# Editing an antibody against a Cry22Aa Ig-like domain-containing protein

The target was a pesticidal crystal protein Cry22Aa Ig-like domain-containing protein from unclassified Bacteroidota.

Target sequence (residues written without a prefix): MKHCFNSFLGCLIVCLMISCNKTEDPSDTIQPFITMKGDNPVWIRVGEAYTEPGAHAWDVNELGDTISISNMLTIDNNVNTDIIGGYRVIYNVKDASGNEAKPVVRNVYVNIF

Starting antibody Fv (heavy chain H: and light chain L:, each numbered sequentially): VH: QVQLKQSDAELVKPGASVKISCKASGYTFTEFSIHWVKQKPEQGLDWIGYIVPRKGLTKYNEKFKDKVTLTADKSSSTASMHLNSLTSEDSAVYFCKRLELYIEYWGQGTTLTVSS VL: DILMTQSHKFMSTSVGDRVSITCKASQDIRNNLAWYQQKPGRSPKVLIYSASNRATGVPDRFTGSGSGTDFTLTISNVQSEDLTDYFCQQDYKLPRTFGVGTKLELK

All structures and binding effects here were computed, and none was measured.

1. With H:E100T and L:R96W, the complex was predicted to form less readily, so the starting design remained the current lead. H:E100, in CDR-H3, had only grazed W58 and T66. L:R96, in CDR-L3, had lain against L63, hydrogen bonded to its backbone and formed a salt bridge with D65. Tryptophan has no positive charge to offer that aspartate, which may explain the loss. However, the variant could not be placed reliably on the target, and either edit could have contributed.

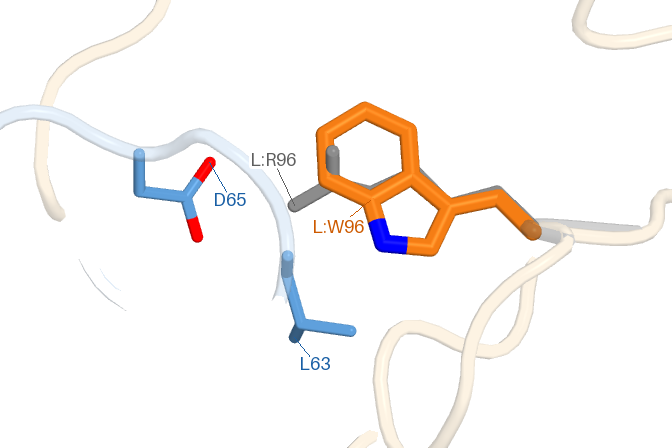
L:R96W near L63 and D65, with the variant laid onto the earlier pose and the old side chain in gray, the new one in orange and target residues in blue. Dashes in these pictures mark polar contacts in a single prediction; the discussion ignores those that don't recur across predictions.

2. Introduced into the current lead, H:L99I produced a predicted gain in binding and was carried forward. Leucine and isoleucine both rested against D65 from this CDR-H3 position. The new contacts appeared elsewhere, as hydrogen bonds from the H:E31 backbone to T66 and from H:H35 to D65. Isoleucine branches closer to the backbone than leucine does, and that small change of shape may have seated the neighboring CDR-H1 better.

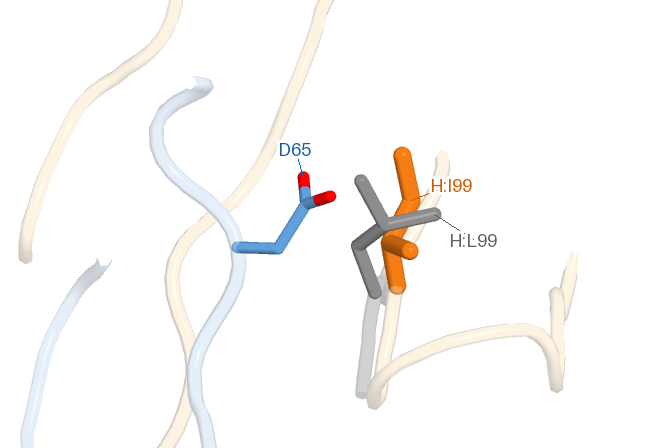
H:L99I beside target residue D65.

3. The next variant paired H:T30N with H:F32A in CDR-H1, and the computed verdict was strongly destabilizing for binding. H:T30 had barely reached F33, whereas the ring of H:F32 had nestled against W58 and T66. Alanine leaves only a methyl group where that ring was, making it the likelier cause, though the edits were not tested separately. No dependable pose emerged, and both were dropped.

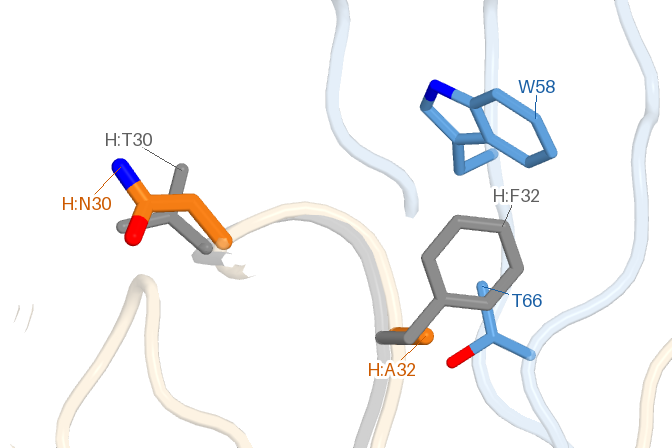
H:F32A and H:T30N, shown with W58 and T66.

4. Upon making H:S33G and L:D91P, the complex was expected to form far less readily, and neither edit was kept. H:S33, in CDR-H1, had hydrogen bonded to the G64 backbone through its side chain and to T66 through its own backbone. L:D91, in CDR-L3, had only brushed L63. Glycine removes the hydroxyl and loosens the chain, while proline restricts it, so either could have disturbed a binding loop. The modelled placement was too uncertain to tell.

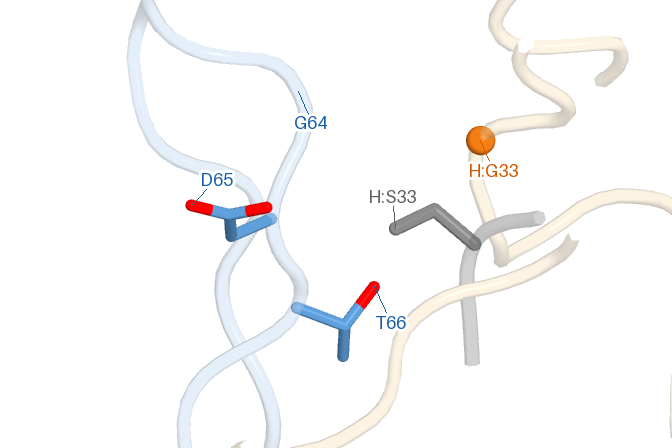
H:S33G next to G64, D65 and T66.

5. Added to the current lead, H:R54K and H:L57G produced essentially no net change in predicted binding and were not adopted. In CDR-H2, lysine leaned on F33 as arginine had, while glycine gave up the leucine's contact with D28. The pose shifted, with H:E31 gaining a hydrogen bond to H56 and H:F32 losing touch with T66. Those changes may have offset one another, and the result suggested that neither original side chain was indispensable.

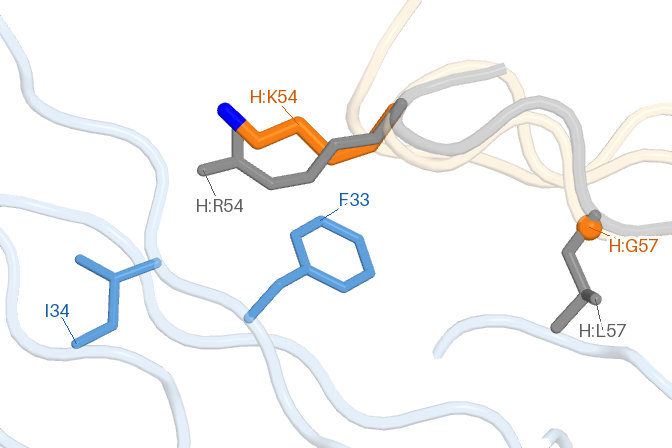
H:R54K and H:L57G with F33 and I34, the old binder laid onto the new pose.

6. The single edit L:R96K was computed to destabilize binding and was rejected. Lysine preserved the positive charge, yet the variant had no trustworthy pose. Arginine ends in a broad, flat guanidinium group that can donate hydrogen bonds in several directions, which probably let it engage the L63 backbone and D65 at once. Lysine's shorter reach and single amino group seemed a poor substitute.

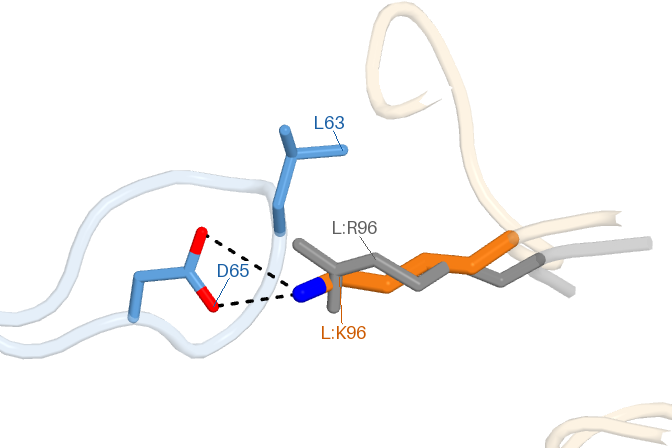
L:R96K alongside L63 and D65.

7. With H:S33N, the complex was predicted to form about as readily, and the current lead stayed in place. Asparagine retained the serine's hydrogen bond to the G64 backbone. The backbone bond to T66 disappeared, as did the bond between H:H35 and D65, and the contacts did not explain why these losses cost so little. The position appeared to tolerate another small polar side chain able to reach G64.

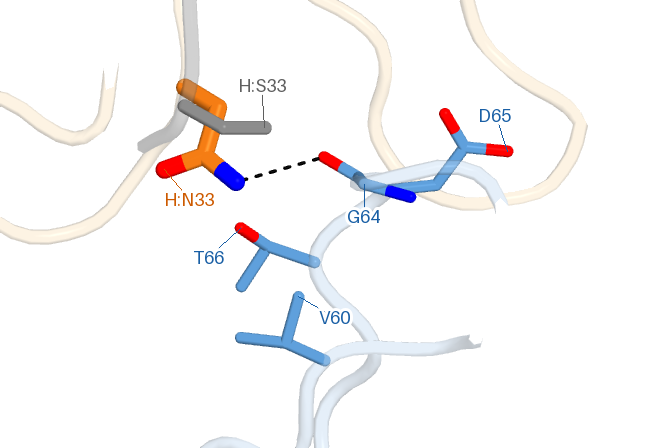
H:S33N among V60, G64, D65 and T66.

8. Introducing H:I99L and L:N32Y produced a predicted loss in binding, so both were discarded. The first edit undid the isoleucine that had helped beside D65. The second put a large aromatic ring in CDR-L1, where asparagine had made no lasting contact with the target. The reversal alone could plausibly account for a loss, and without a reliable pose the tyrosine's own effect remained unknown.

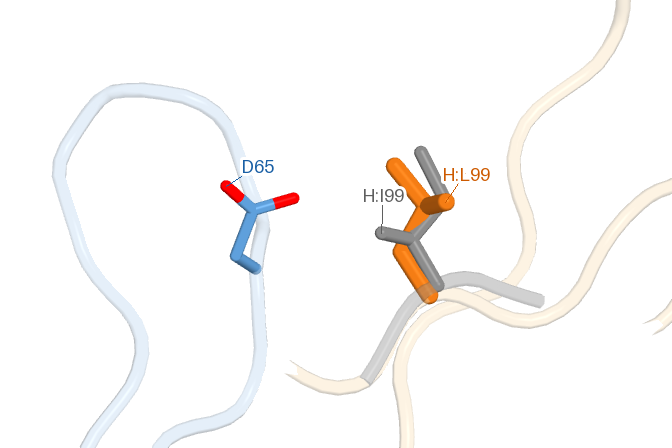
H:I99L next to D65.

9. For H:F32S together with H:L57R, the modelled verdict was strongly destabilizing, and the pair was set aside. Serine stripped away the ring that had met W58 and T66. Arginine replaced a leucine touching D28, where a positive charge might seem welcome, but no pose was firm enough to show a salt bridge. As in variant 3, a large loss accompanied a small residue at H:32. That pointed to the missing ring, although a second edit was present each time.

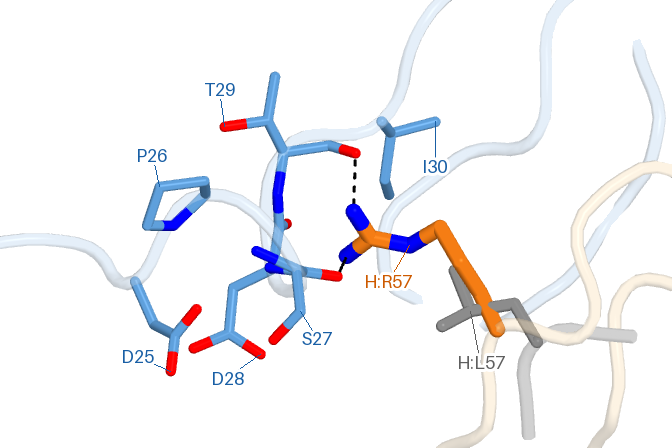
H:L57R beside the target stretch from D25 to I30.

10. Upon the edit L:R96V, the complex was expected to form far less readily, and arginine was retained. Valine is short and nonpolar, so it could supply neither the salt bridge to D65 nor the side-chain hydrogen bond to the L63 backbone. The variant's position on the target was left unresolved. Its larger loss compared with lysine fitted the idea that charge, reach and hydrogen-bonding geometry all mattered here.

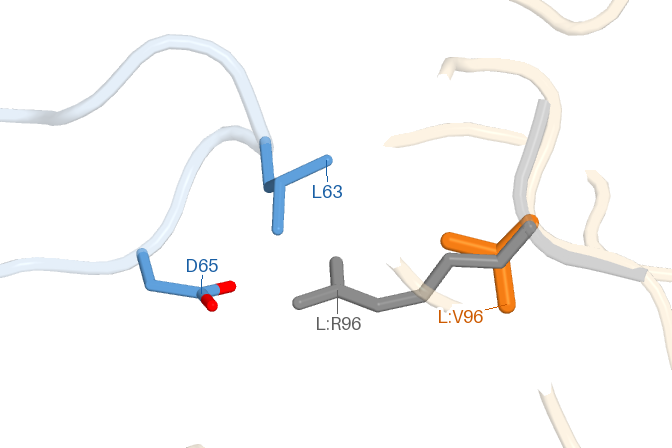
L:R96V with L63 and D65, the variant laid onto the earlier pose.

11. Placed in the current lead, H:K55F produced a gain in predicted binding and was carried forward. The CDR-H2 lysine had only skimmed Q31, but phenylalanine settled against I30 and F33. Its neighbor H:R54 also picked up a hydrogen bond to the I34 backbone. An aliphatic side chain and an aromatic ring make a natural hydrophobic patch, and the phenylalanine probably buried surface that the flexible, charged lysine had left exposed.

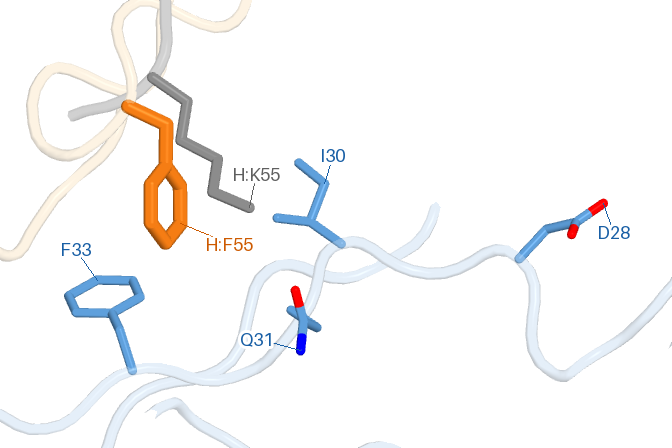
H:K55F with D28, I30, Q31 and F33.

12. The pair H:R54M and H:L57I was computed to stabilize binding, and this variant became the current lead. Methionine kept the arginine's contact with F33 but gave up its hydrogen bond to I34. At H:57, leucine had by now come to lie against I30, and isoleucine did the same. A more hydrophobic CDR-H2 may have suited this patch better, since methionine can cover a ring without bringing a charge along. No new contact accounted for the gain, and neither edit could be credited alone.

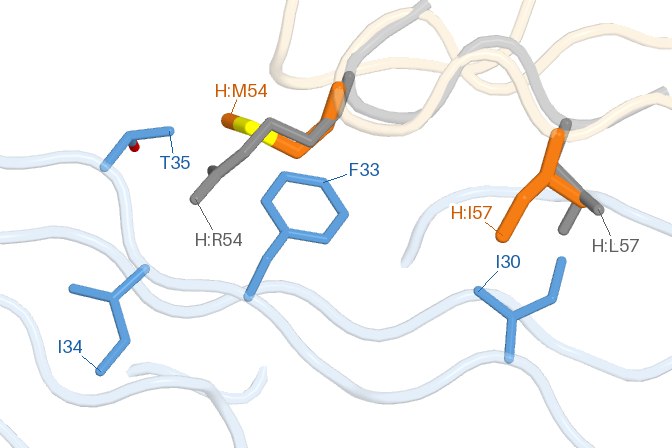
H:R54M and H:L57I near I30, F33, I34 and T35.

13. With H:Y102H, the complex was predicted to form about as readily as before, and the edit was not taken up. Neither tyrosine nor histidine made a persistent contact with the target. Although this position belonged to CDR-H3, it apparently lay outside the binding surface, where exchanging one ring for another mattered little.

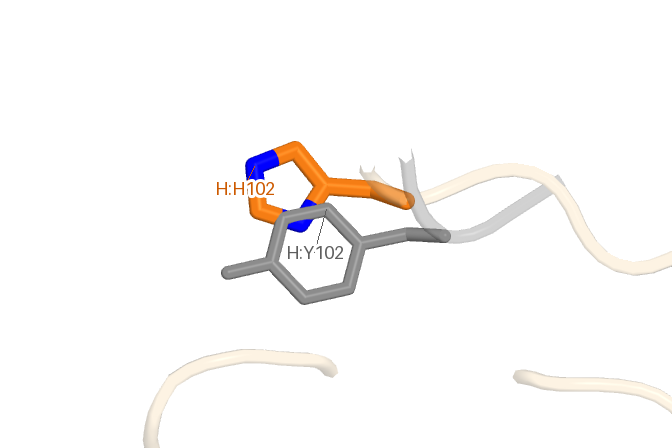
H:Y102H, with no target residue close enough to be drawn.

14. In the current lead, L:L94M produced a loss in modelled binding, so leucine stayed. Both side chains touched L63 from CDR-L3, and the contacts alone did not explain the difference. Branched leucine may have fitted the target's leucine more snugly than methionine, which is more flexible and has more freedom to lose on binding.

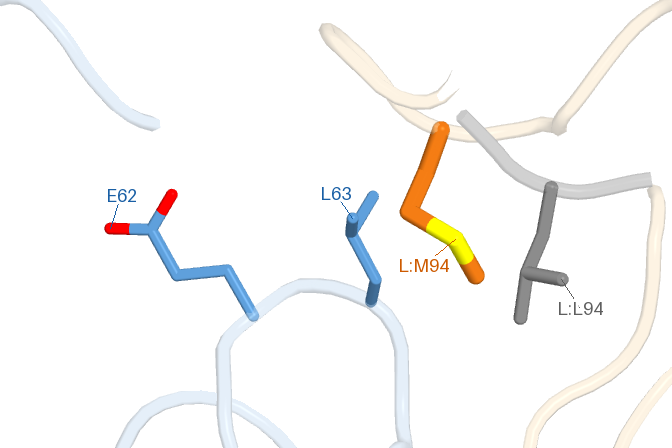
L:L94M beside E62 and L63.

15. Combining H:F32Y with H:I99Y was predicted to destabilize binding, and neither was kept. Tyrosine at H:32 still met W58 but no longer touched T66, while tyrosine at H:99 stayed against D65. H:E31 also lost its hydrogen bond to W58. The added hydroxyl at one site or the much larger ring at the other may have nudged CDR-H1 out of place, but their effects could not be separated.

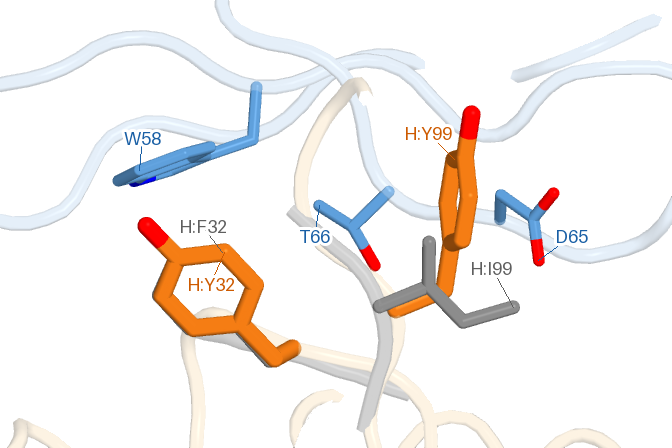
H:F32Y and H:I99Y with W58, D65 and T66, the old binder laid onto the new pose.

The best design overall was variant 12, which carried H:R54M, H:K55F, H:L57I and H:L99I. Its predicted binding was far better than that of the starting design, though its modelled interface was only moderately certain.

Final sequence: VH: QVQLKQSDAELVKPGASVKISCKASGYTFTEFSIHWVKQKPEQGLDWIGYIVPMFGITKYNEKFKDKVTLTADKSSSTASMHLNSLTSEDSAVYFCKRIELYIEYWGQGTTLTVSS VL: DILMTQSHKFMSTSVGDRVSITCKASQDIRNNLAWYQQKPGRSPKVLIYSASNRATGVPDRFTGSGSGTDFTLTISNVQSEDLTDYFCQQDYKLPRTFGVGTKLELK

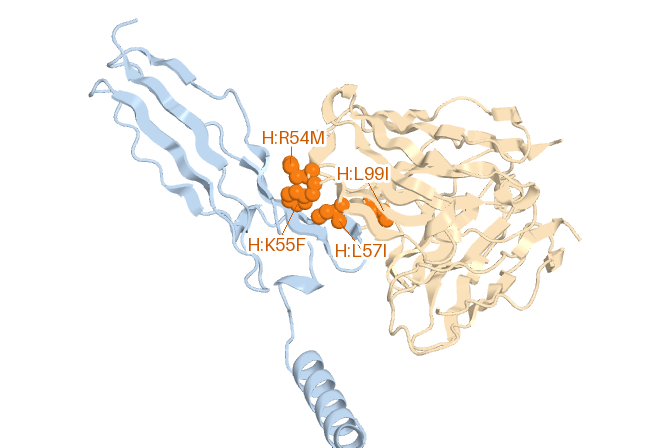
The whole final complex, with the target in pale blue, the binder in pale orange and side chains that differ from the start as orange spheres.

Against this target, the predictions favored a binder that combined precise polar contacts with hydrophobic cover. Around L63 to T66, they favored arginine at L:96 to engage D65 and the L63 backbone, leucine at L:94 against L63, and isoleucine at H:99 beside D65. A small hydrogen-bonding residue at H:33 reached the G64 backbone, supported by H:H35 and H:Y50. At T35 and W58, the modelled interface relied on hydrogen bonds from H:E31, with phenylalanine at H:32 spanning W58 and T66. Over I30 and F33, the predictions favored nonpolar CDR-H2 side chains, most clearly phenylalanine at H:55, joined by methionine at H:54 and isoleucine at H:57 as a pair.

The predictions argued against replacing L:R96, even with lysine, and against methionine at L:94. On the weaker evidence of paired edits, they also discouraged shrinking H:F32, putting glycine at H:33 or proline at L:91, and installing tyrosines at H:32 and H:99 together.